Target, an HTH arsR-type domain-containing protein: MSETEEDPADALFHALSDRTRRDIMRRVLAGEHSVSALAAKYDMSLAAVQKHVAVLQKSGLLVKRRSGREQLATGDVDAVRAVSSMLTELEQLWRGRIARIDELIAT

Starting binder, a 78-residue minibinder: SMRESFAGMSIKDLVRLKSLLFLSRAEALGLAEGESAEEVLFHQSVLDAIENGEVETEEDLERVMRRSRRRARREVAQ

Modelled complex:
Amino acid sequence: MSETEEDPADALFHALSDRTRRDIMRRVLAGEHSVSALAAKYDMSLAAVQKHVAVLQKSGLLVKRRSGREQLATGDVDAVRAVSSMLTELEQLWRGRIARIDELIAT
Amino acid sequence: SMRESFAGMSIKDLVRLKSLLFLSRAEALGLAEGESAEEVLFHQSVLDAIENGEVETEEDLERVMRRSRRRARREVAQ
Repeated sequence: MSETEEDPADALFHALSDRTRRDIMRRVLAGEHSVSALAAKYDMSLAAVQKHVAVLQKSGLLVKRRSGREQLATGDVDAVRAVSSMLTELEQLWRGRIARIDELIAT
Repeated sequence: SMRESFAGMSIKDLVRLKSLLFLSRAEALGLAEGESAEEVLFHQSVLDAIENGEVETEEDLERVMRRSRRRARREVAQ
């Protein structure tokens, strides 16, 4: 465990706990957007939107690429799907453990 | 690892994160239609209940999820 690494689950919770960041994810999963075009959608400074995008990028849910003078943001659909599948698997394991505990207690 | 990090979460937090992720991608993947429409409504209902403080125990979570599934199925059937 490195002293500087953020817990992946904490990073994802942080990234998605904010309504603006969830709205940004909806937009960038539906198509590629320049960061400046995203900023125009919100009543906040460009710098504030850039911070939101950076948080999403750090979590692995958003990818940026340079195109000329612009920074273009796209949601990583495969990353979202992979995380969702892992969470589903863990939820199912948790349910199996609870069912097994109930069975043992009843006997 | 990411799997180890998630395994330490409470079931309420796992369900909450799963629902947030599902809803974040739903529009982009066309998940708001047909069978996917039921899943969208289900996750919206579960998140609303958690954020409104309806889930304190694991029994609360089970009740909310069952209720949310019934509501979602009814809405799609209309």

The site is mostly helical. Target residues Ala9, Leu12, Phe13 and Leu16 join Val83, Met86, Leu87 and Leu90 in a hydrophobic surface, bordered by charged side chains and Trp94. The binder covers it with helices 1 and 2, while helix 4 reaches the Trp94 end. All structures and outcomes here are computed predictions, and none has been measured.

## Round 1: leucine 14 to glutamine

Binder Leu14, in helix 2, rests against target Leu90. With glutamine installed, the design is predicted to be an inferior binder, so leucine stays. The modelled pose is too uncertain to read contacts from, but a polar amide is probably a poor match for this hydrophobic surface.

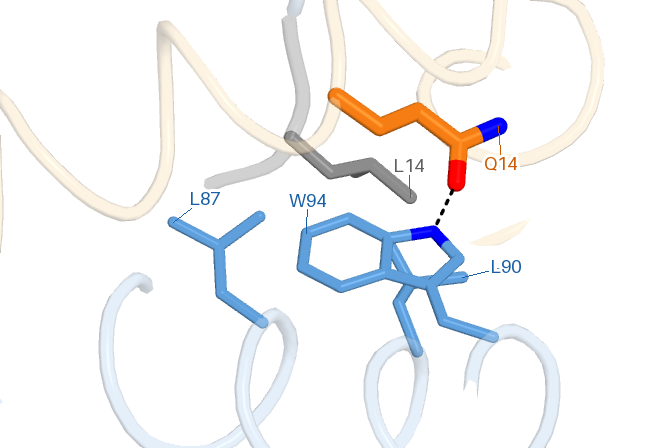
Leucine 14 to glutamine near target Leu87, Leu90 and Trp94, with the old side chain gray, the new one orange and target residues blue. The close-ups each come from a single predicted structure, whose polar contacts are dashed; a bond that most other predictions lack is treated as absent in the text.

## Round 2: leucine 14 to methionine

The same leucine beside target Leu90 now becomes a longer, more flexible hydrophobe. The model suggests that this leaves affinity about where it was. Met14 still meets Leu90, while binder Ala28 loses touch with target Ala30. Staying nonpolar seems enough to hold the position, and the edit is not carried forward.

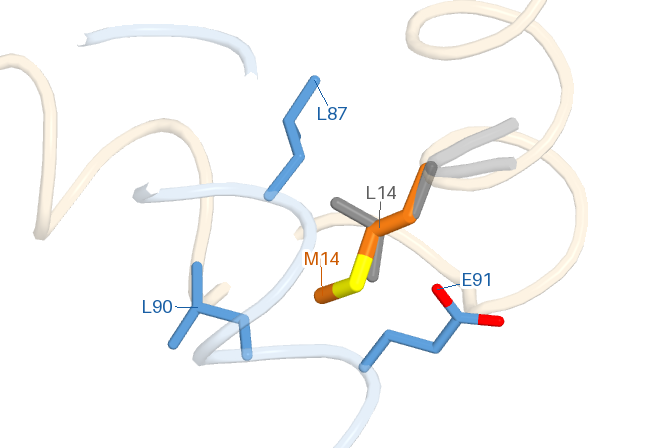
Leucine 14 to methionine, with target Leu87, Leu90 and Glu91.

## Round 3: arginine 3 to alanine

In helix 1, binder Arg3 lies against target Met86 and forms a salt bridge with Glu89. Relative to the best design so far, alanine makes the predicted interaction neither stronger nor weaker. Ala3 loses the bridge and only grazes Met86, which suggests that these contacts contribute little. Arginine remains.

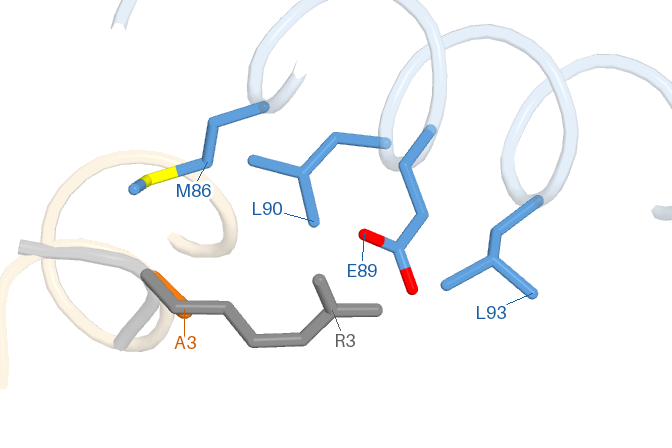
Arginine 3 to alanine, with target Met86, Glu89, Leu90 and Leu93.

## Round 4: phenylalanine 6 to leucine

Binder Phe6 points from helix 1 into target Ala9, Leu12, Val83, Met86, Leu87 and Leu90. Swapping in leucine is expected to give a far stronger binder, and this becomes the best design so far.

Leu6 touches just Ala9, Met86 and Leu87. Elsewhere, binder Met2 gains target Leu12, and binder Asp13 loses target Phe13. The ring may have been too bulky for the helix to settle comfortably, so touching more residues need not mean fitting better.

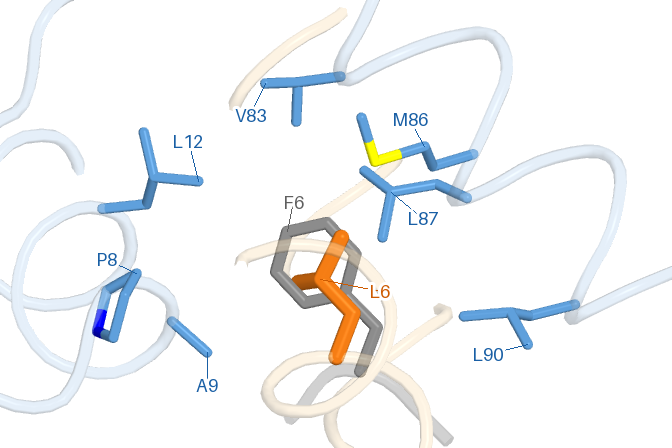
Phenylalanine 6 to leucine, with target Ala9, Leu12, Val83, Met86, Leu87 and Leu90.

## Round 5: leucine 6 to histidine

Binder Leu6, nestled among target Ala9, Met86 and Leu87, gives way to an imidazole ring. This variant is computed to bind far less strongly than the best design so far, and leucine stays. No reliable pose emerges. The likely problem is burying a rigid, polar ring among side chains that cannot satisfy its nitrogens.

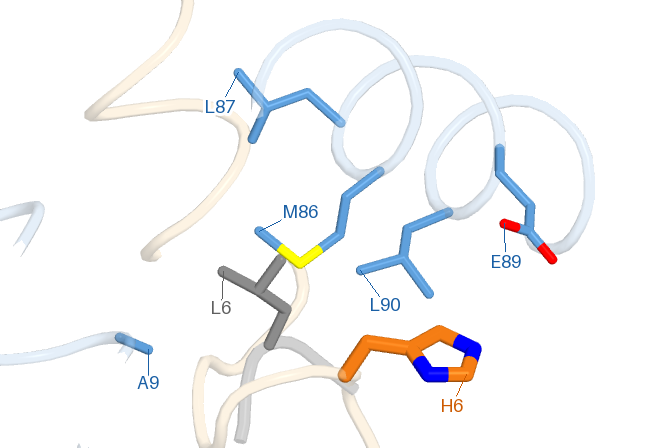
Leucine 6 to histidine, with target Ala9, Met86, Leu87 and Leu90.

## Round 6: glutamate 58 to methionine

Binder Glu58, in helix 4, lies against target Trp94 and hydrogen bonds to it. With methionine in place, the prediction is an inferior binder, so the edit is dropped. Met58 contacts target Ile98 instead, and binder Lys18 loses a hydrogen bond to target Thr88. Binder Ile11 and Asp13 gain contacts with target Glu91 and Phe13, respectively, but these apparently do not repay the lost polar interactions.

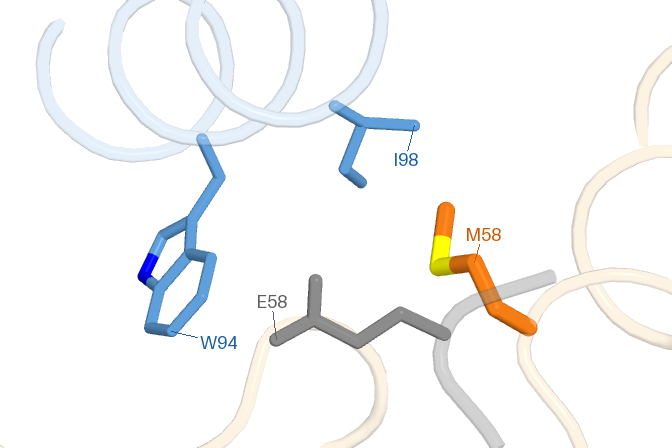
Glutamate 58 to methionine, with target Trp94 and Ile98.

## Round 7: leucine 14 to isoleucine

Binder Leu14, still against target Leu90, is replaced by its beta-branched isomer. The model puts affinity higher than before, and the edit is kept. Ile14 reaches both Leu87 and Leu90, and binder Asp13 regains target Phe13. Given the glutamine and methionine results, this position seems to need a nonpolar side chain, with shape deciding how well it fits.

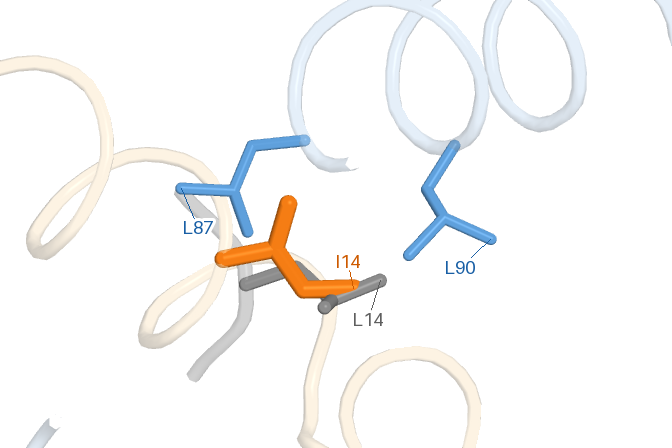
Leucine 14 to isoleucine, with target Leu87 and Leu90.

## Round 8: isoleucine 11 to aspartate

Near the start of helix 2, binder Ile11 leans on target Trp94. Compared with the best design so far, aspartate makes the modelled interaction far weaker, so isoleucine stays. Asp11 still touches Trp94, but binder Glu58 loses both its packing and its hydrogen bond there. A carboxylate plausibly covers the indole poorly and may also repel Glu58.

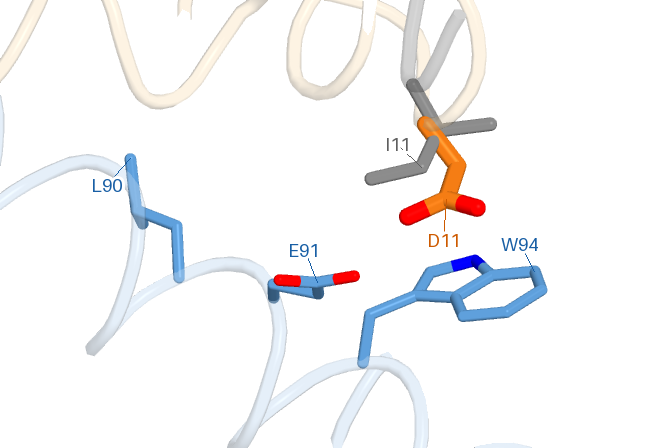
Isoleucine 11 to aspartate, with target Leu90, Glu91 and Trp94.

## Round 9: alanine 32 to glutamate

Binder Ala32 sits in the loop after helix 2 and makes no consistent contact with the target. Swapping in glutamate yields a stronger predicted binder, which is carried forward. Glu32 forms a salt bridge with target Arg81. The longer, acidic side chain probably helps by reaching a charge at the rim that alanine could not engage.

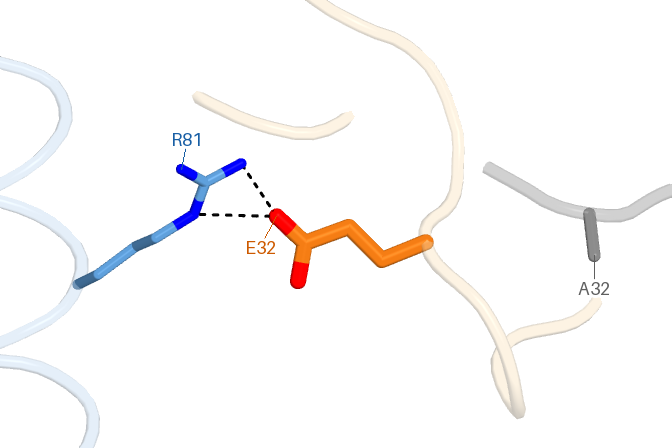
Alanine 32 to glutamate near target Arg81, with the old binder laid onto the new pose.

## Round 10: serine 5 to lysine

In helix 1, binder Ser5 touches target Pro8 and hydrogen bonds to Asp7 and the backbone of Ala9. The lysine variant is predicted to bind less strongly than the best design so far, and serine stays. Lys5 lies along Asp7 and Pro8 with neither hydrogen bond. A short, well-placed hydroxyl appears to be worth more here than a positive charge near the aspartate.

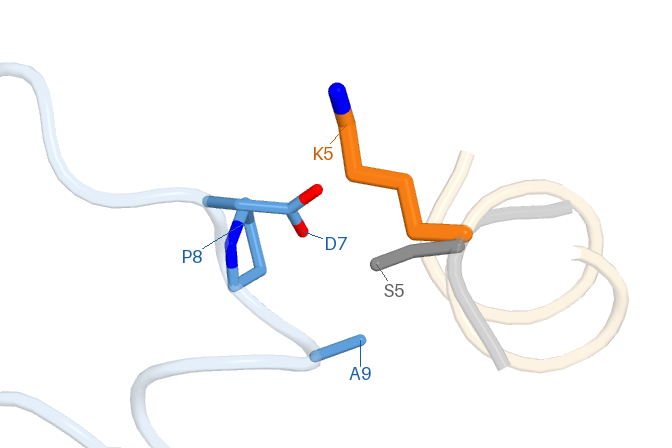
Serine 5 to lysine, with target Asp7, Pro8 and Ala9.

## Round 11: leucine 6 to tryptophan

Binder Leu6 contacts target Ala9, Met86 and Leu87. With tryptophan installed, the design is expected to be a far inferior binder, and leucine is retained.

Trp6 additionally reaches target Pro8, Leu12, Val83 and Leu90, but the surrounding interface shifts. Binder Ser5 loses its bond to the target Ala9 backbone, binder Ala7 and Leu20 lose contacts, and binder Arg16 approaches the like charge of target Arg22. As with phenylalanine, excess bulk is the likely cause.

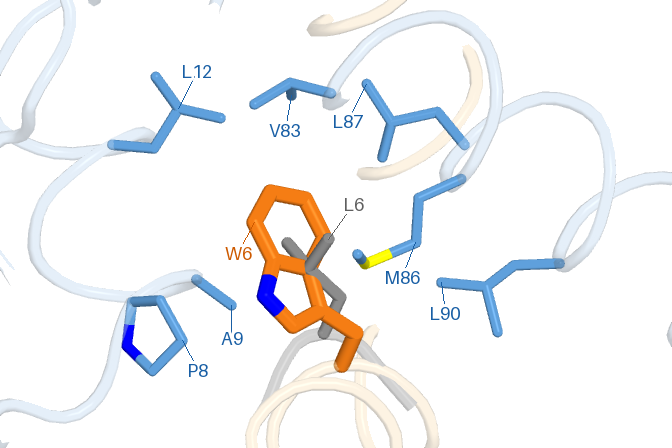
Leucine 6 to tryptophan, with target Pro8, Ala9, Leu12, Val83, Met86, Leu87 and Leu90.

## Round 12: isoleucine 11 to methionine

Binder Ile11, against target Trp94, becomes an unbranched hydrophobe. The model suggests that affinity is essentially unchanged, so isoleucine stays. Met11 keeps the Trp94 contact, and binder Glu62 picks up target Ile98. Taken with the aspartate result, this implies that nonpolar character matters more here than exact shape.

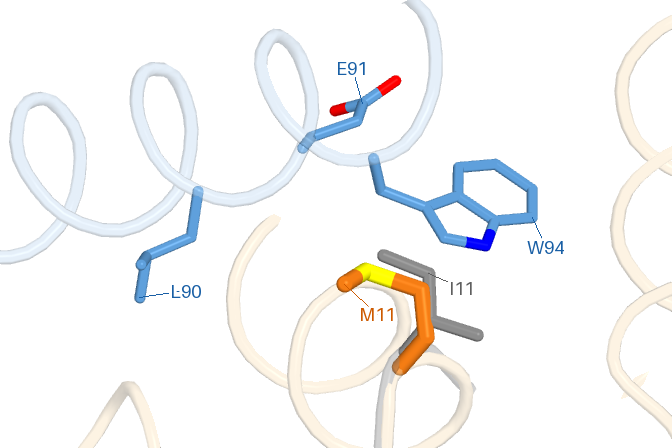
Isoleucine 11 to methionine, with target Leu90, Glu91 and Trp94.

## Round 13: serine 24 to isoleucine

Binder Ser24, in helix 2, only brushes target Arg26 and Leu29. Relative to the best design so far, isoleucine makes the computed interaction stronger, and it is kept. Ile24 fits against target Leu16, Arg22, Met25 and Arg26, although binder Leu20 and Leu21 give up target Leu16 and Val80, respectively. It probably fills an underused hollow, with the aliphatic stems of the arginines forming part of the wall.

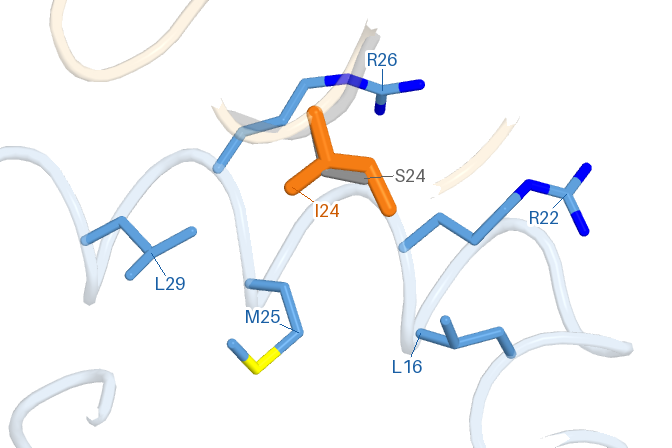
Serine 24 to isoleucine, with target Leu16, Arg22, Met25, Arg26 and Leu29.

## Round 14: glutamate 27 to threonine

A turn further along helix 2, binder Glu27 rests on target Arg26 and forms a salt bridge with it. Swapping in threonine is predicted to leave an equally good binder. Thr27 keeps the contact without the charge pairing, so this bridge seems dispensable. Glutamate remains.

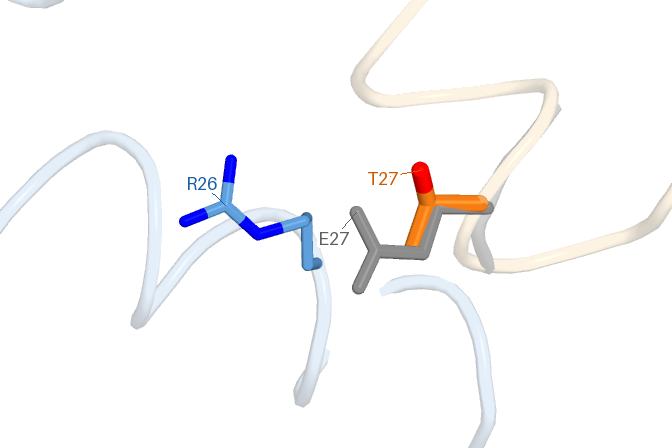
Glutamate 27 to threonine, with target Arg26.

## Round 15: leucine 61 to isoleucine

Binder Leu61 meets target Trp94 from helix 4. In the model, the isoleucine variant binds about as strongly as the best design so far, and it is not adopted. Ile61 also touches Trp94, whose broad ring can presumably accept either branching pattern.

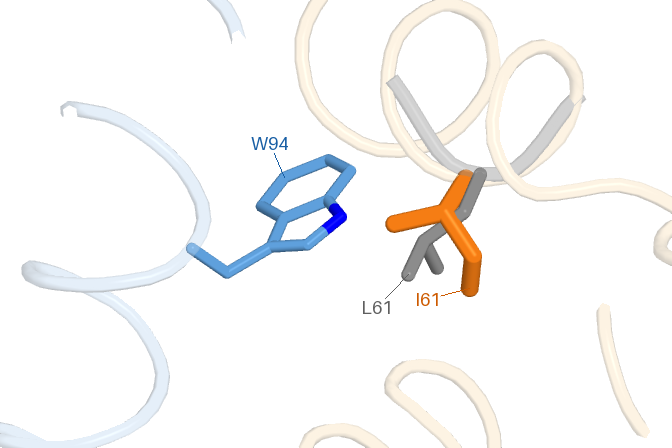
Leucine 61 to isoleucine, with target Trp94.

## Round 16: lysine 18 to histidine

Binder Lys18, in helix 2, runs across target Leu87 and Thr88 and forms a salt bridge with Glu91. With histidine installed, the prediction is an equivalent binder, so lysine stays. His18 preserves the packing and hydrogen bonds to Thr88 and Glu91, while binder Ile24 loses target Leu16. The new hydrogen bonds may compensate for the missing bridge.

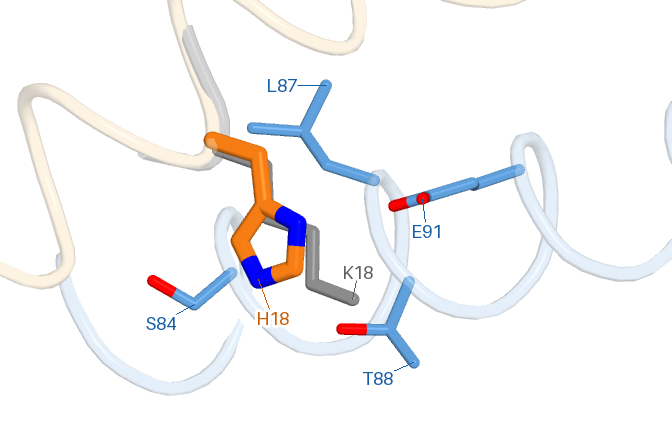
Lysine 18 to histidine, with target Ser84, Leu87, Thr88 and Glu91.

## Round 17: methionine 2 to isoleucine

At the start of helix 1, binder Met2 touches target Pro8, Leu12 and Met86. The model leaves affinity about where it was with isoleucine, and methionine is retained. Ile2 keeps Pro8 and Met86 but misses Leu12, while binder Val15 gains target Glu91. A shorter hydrophobe seems adequate here.

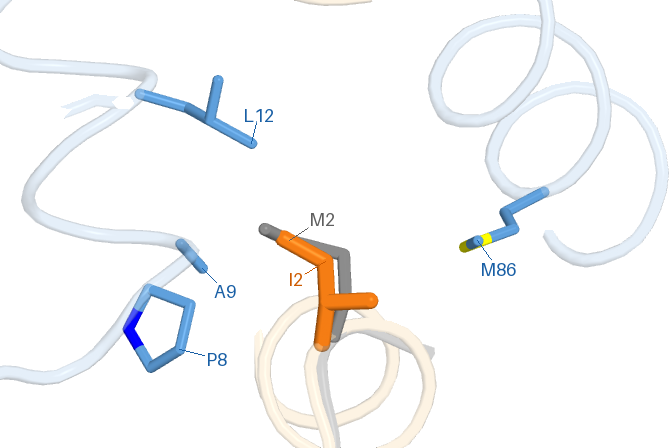
Methionine 2 to isoleucine, with target Pro8, Ala9, Leu12 and Met86.

## What this target wants

The best design overall: SMRESLAGMSIKDIVRLKSLLFLIRAEALGLEEGESAEEVLFHQSVLDAIENGEVETEEDLERVMRRSRRRARREVAQ

It combines phenylalanine 6 to leucine, leucine 14 to isoleucine, alanine 32 to glutamate and serine 24 to isoleucine. It is predicted to bind far better than the start, with a confidently modelled interface.

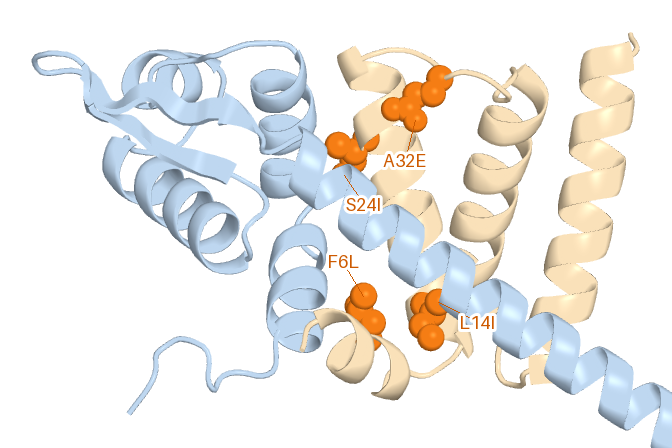
The whole final complex, with the target pale blue, the binder pale orange and side chains that differ from the start as orange spheres.

The predictions favor well-fitted aliphatic side chains across the hydrophobic surface. Binder position 6 does best with leucine against target Ala9, Met86 and Leu87, and every ring tried there fares far worse. Isoleucine is preferred at position 14, over target Leu87 and Leu90, and at position 24, beside target Leu16 and Met25. Position 11 accepts isoleucine or methionine against target Trp94. Binder Leu17 and Leu21 also line the core, though no round tests them.

Around the edge, the predictions favor particular polar partners: binder Ser5 for target Asp7 and the Ala9 backbone, binder Glu58 for target Trp94, and binder Glu32 for target Arg81. Salt bridges are not equally valuable, since those at binder positions 3, 18 and 27 can each be replaced with little predicted change. The things to avoid are aromatic bulk at position 6, polar or charged groups at positions 6, 11 and 14, and giving up the hydrogen bonds at positions 5 and 58 for packing alone.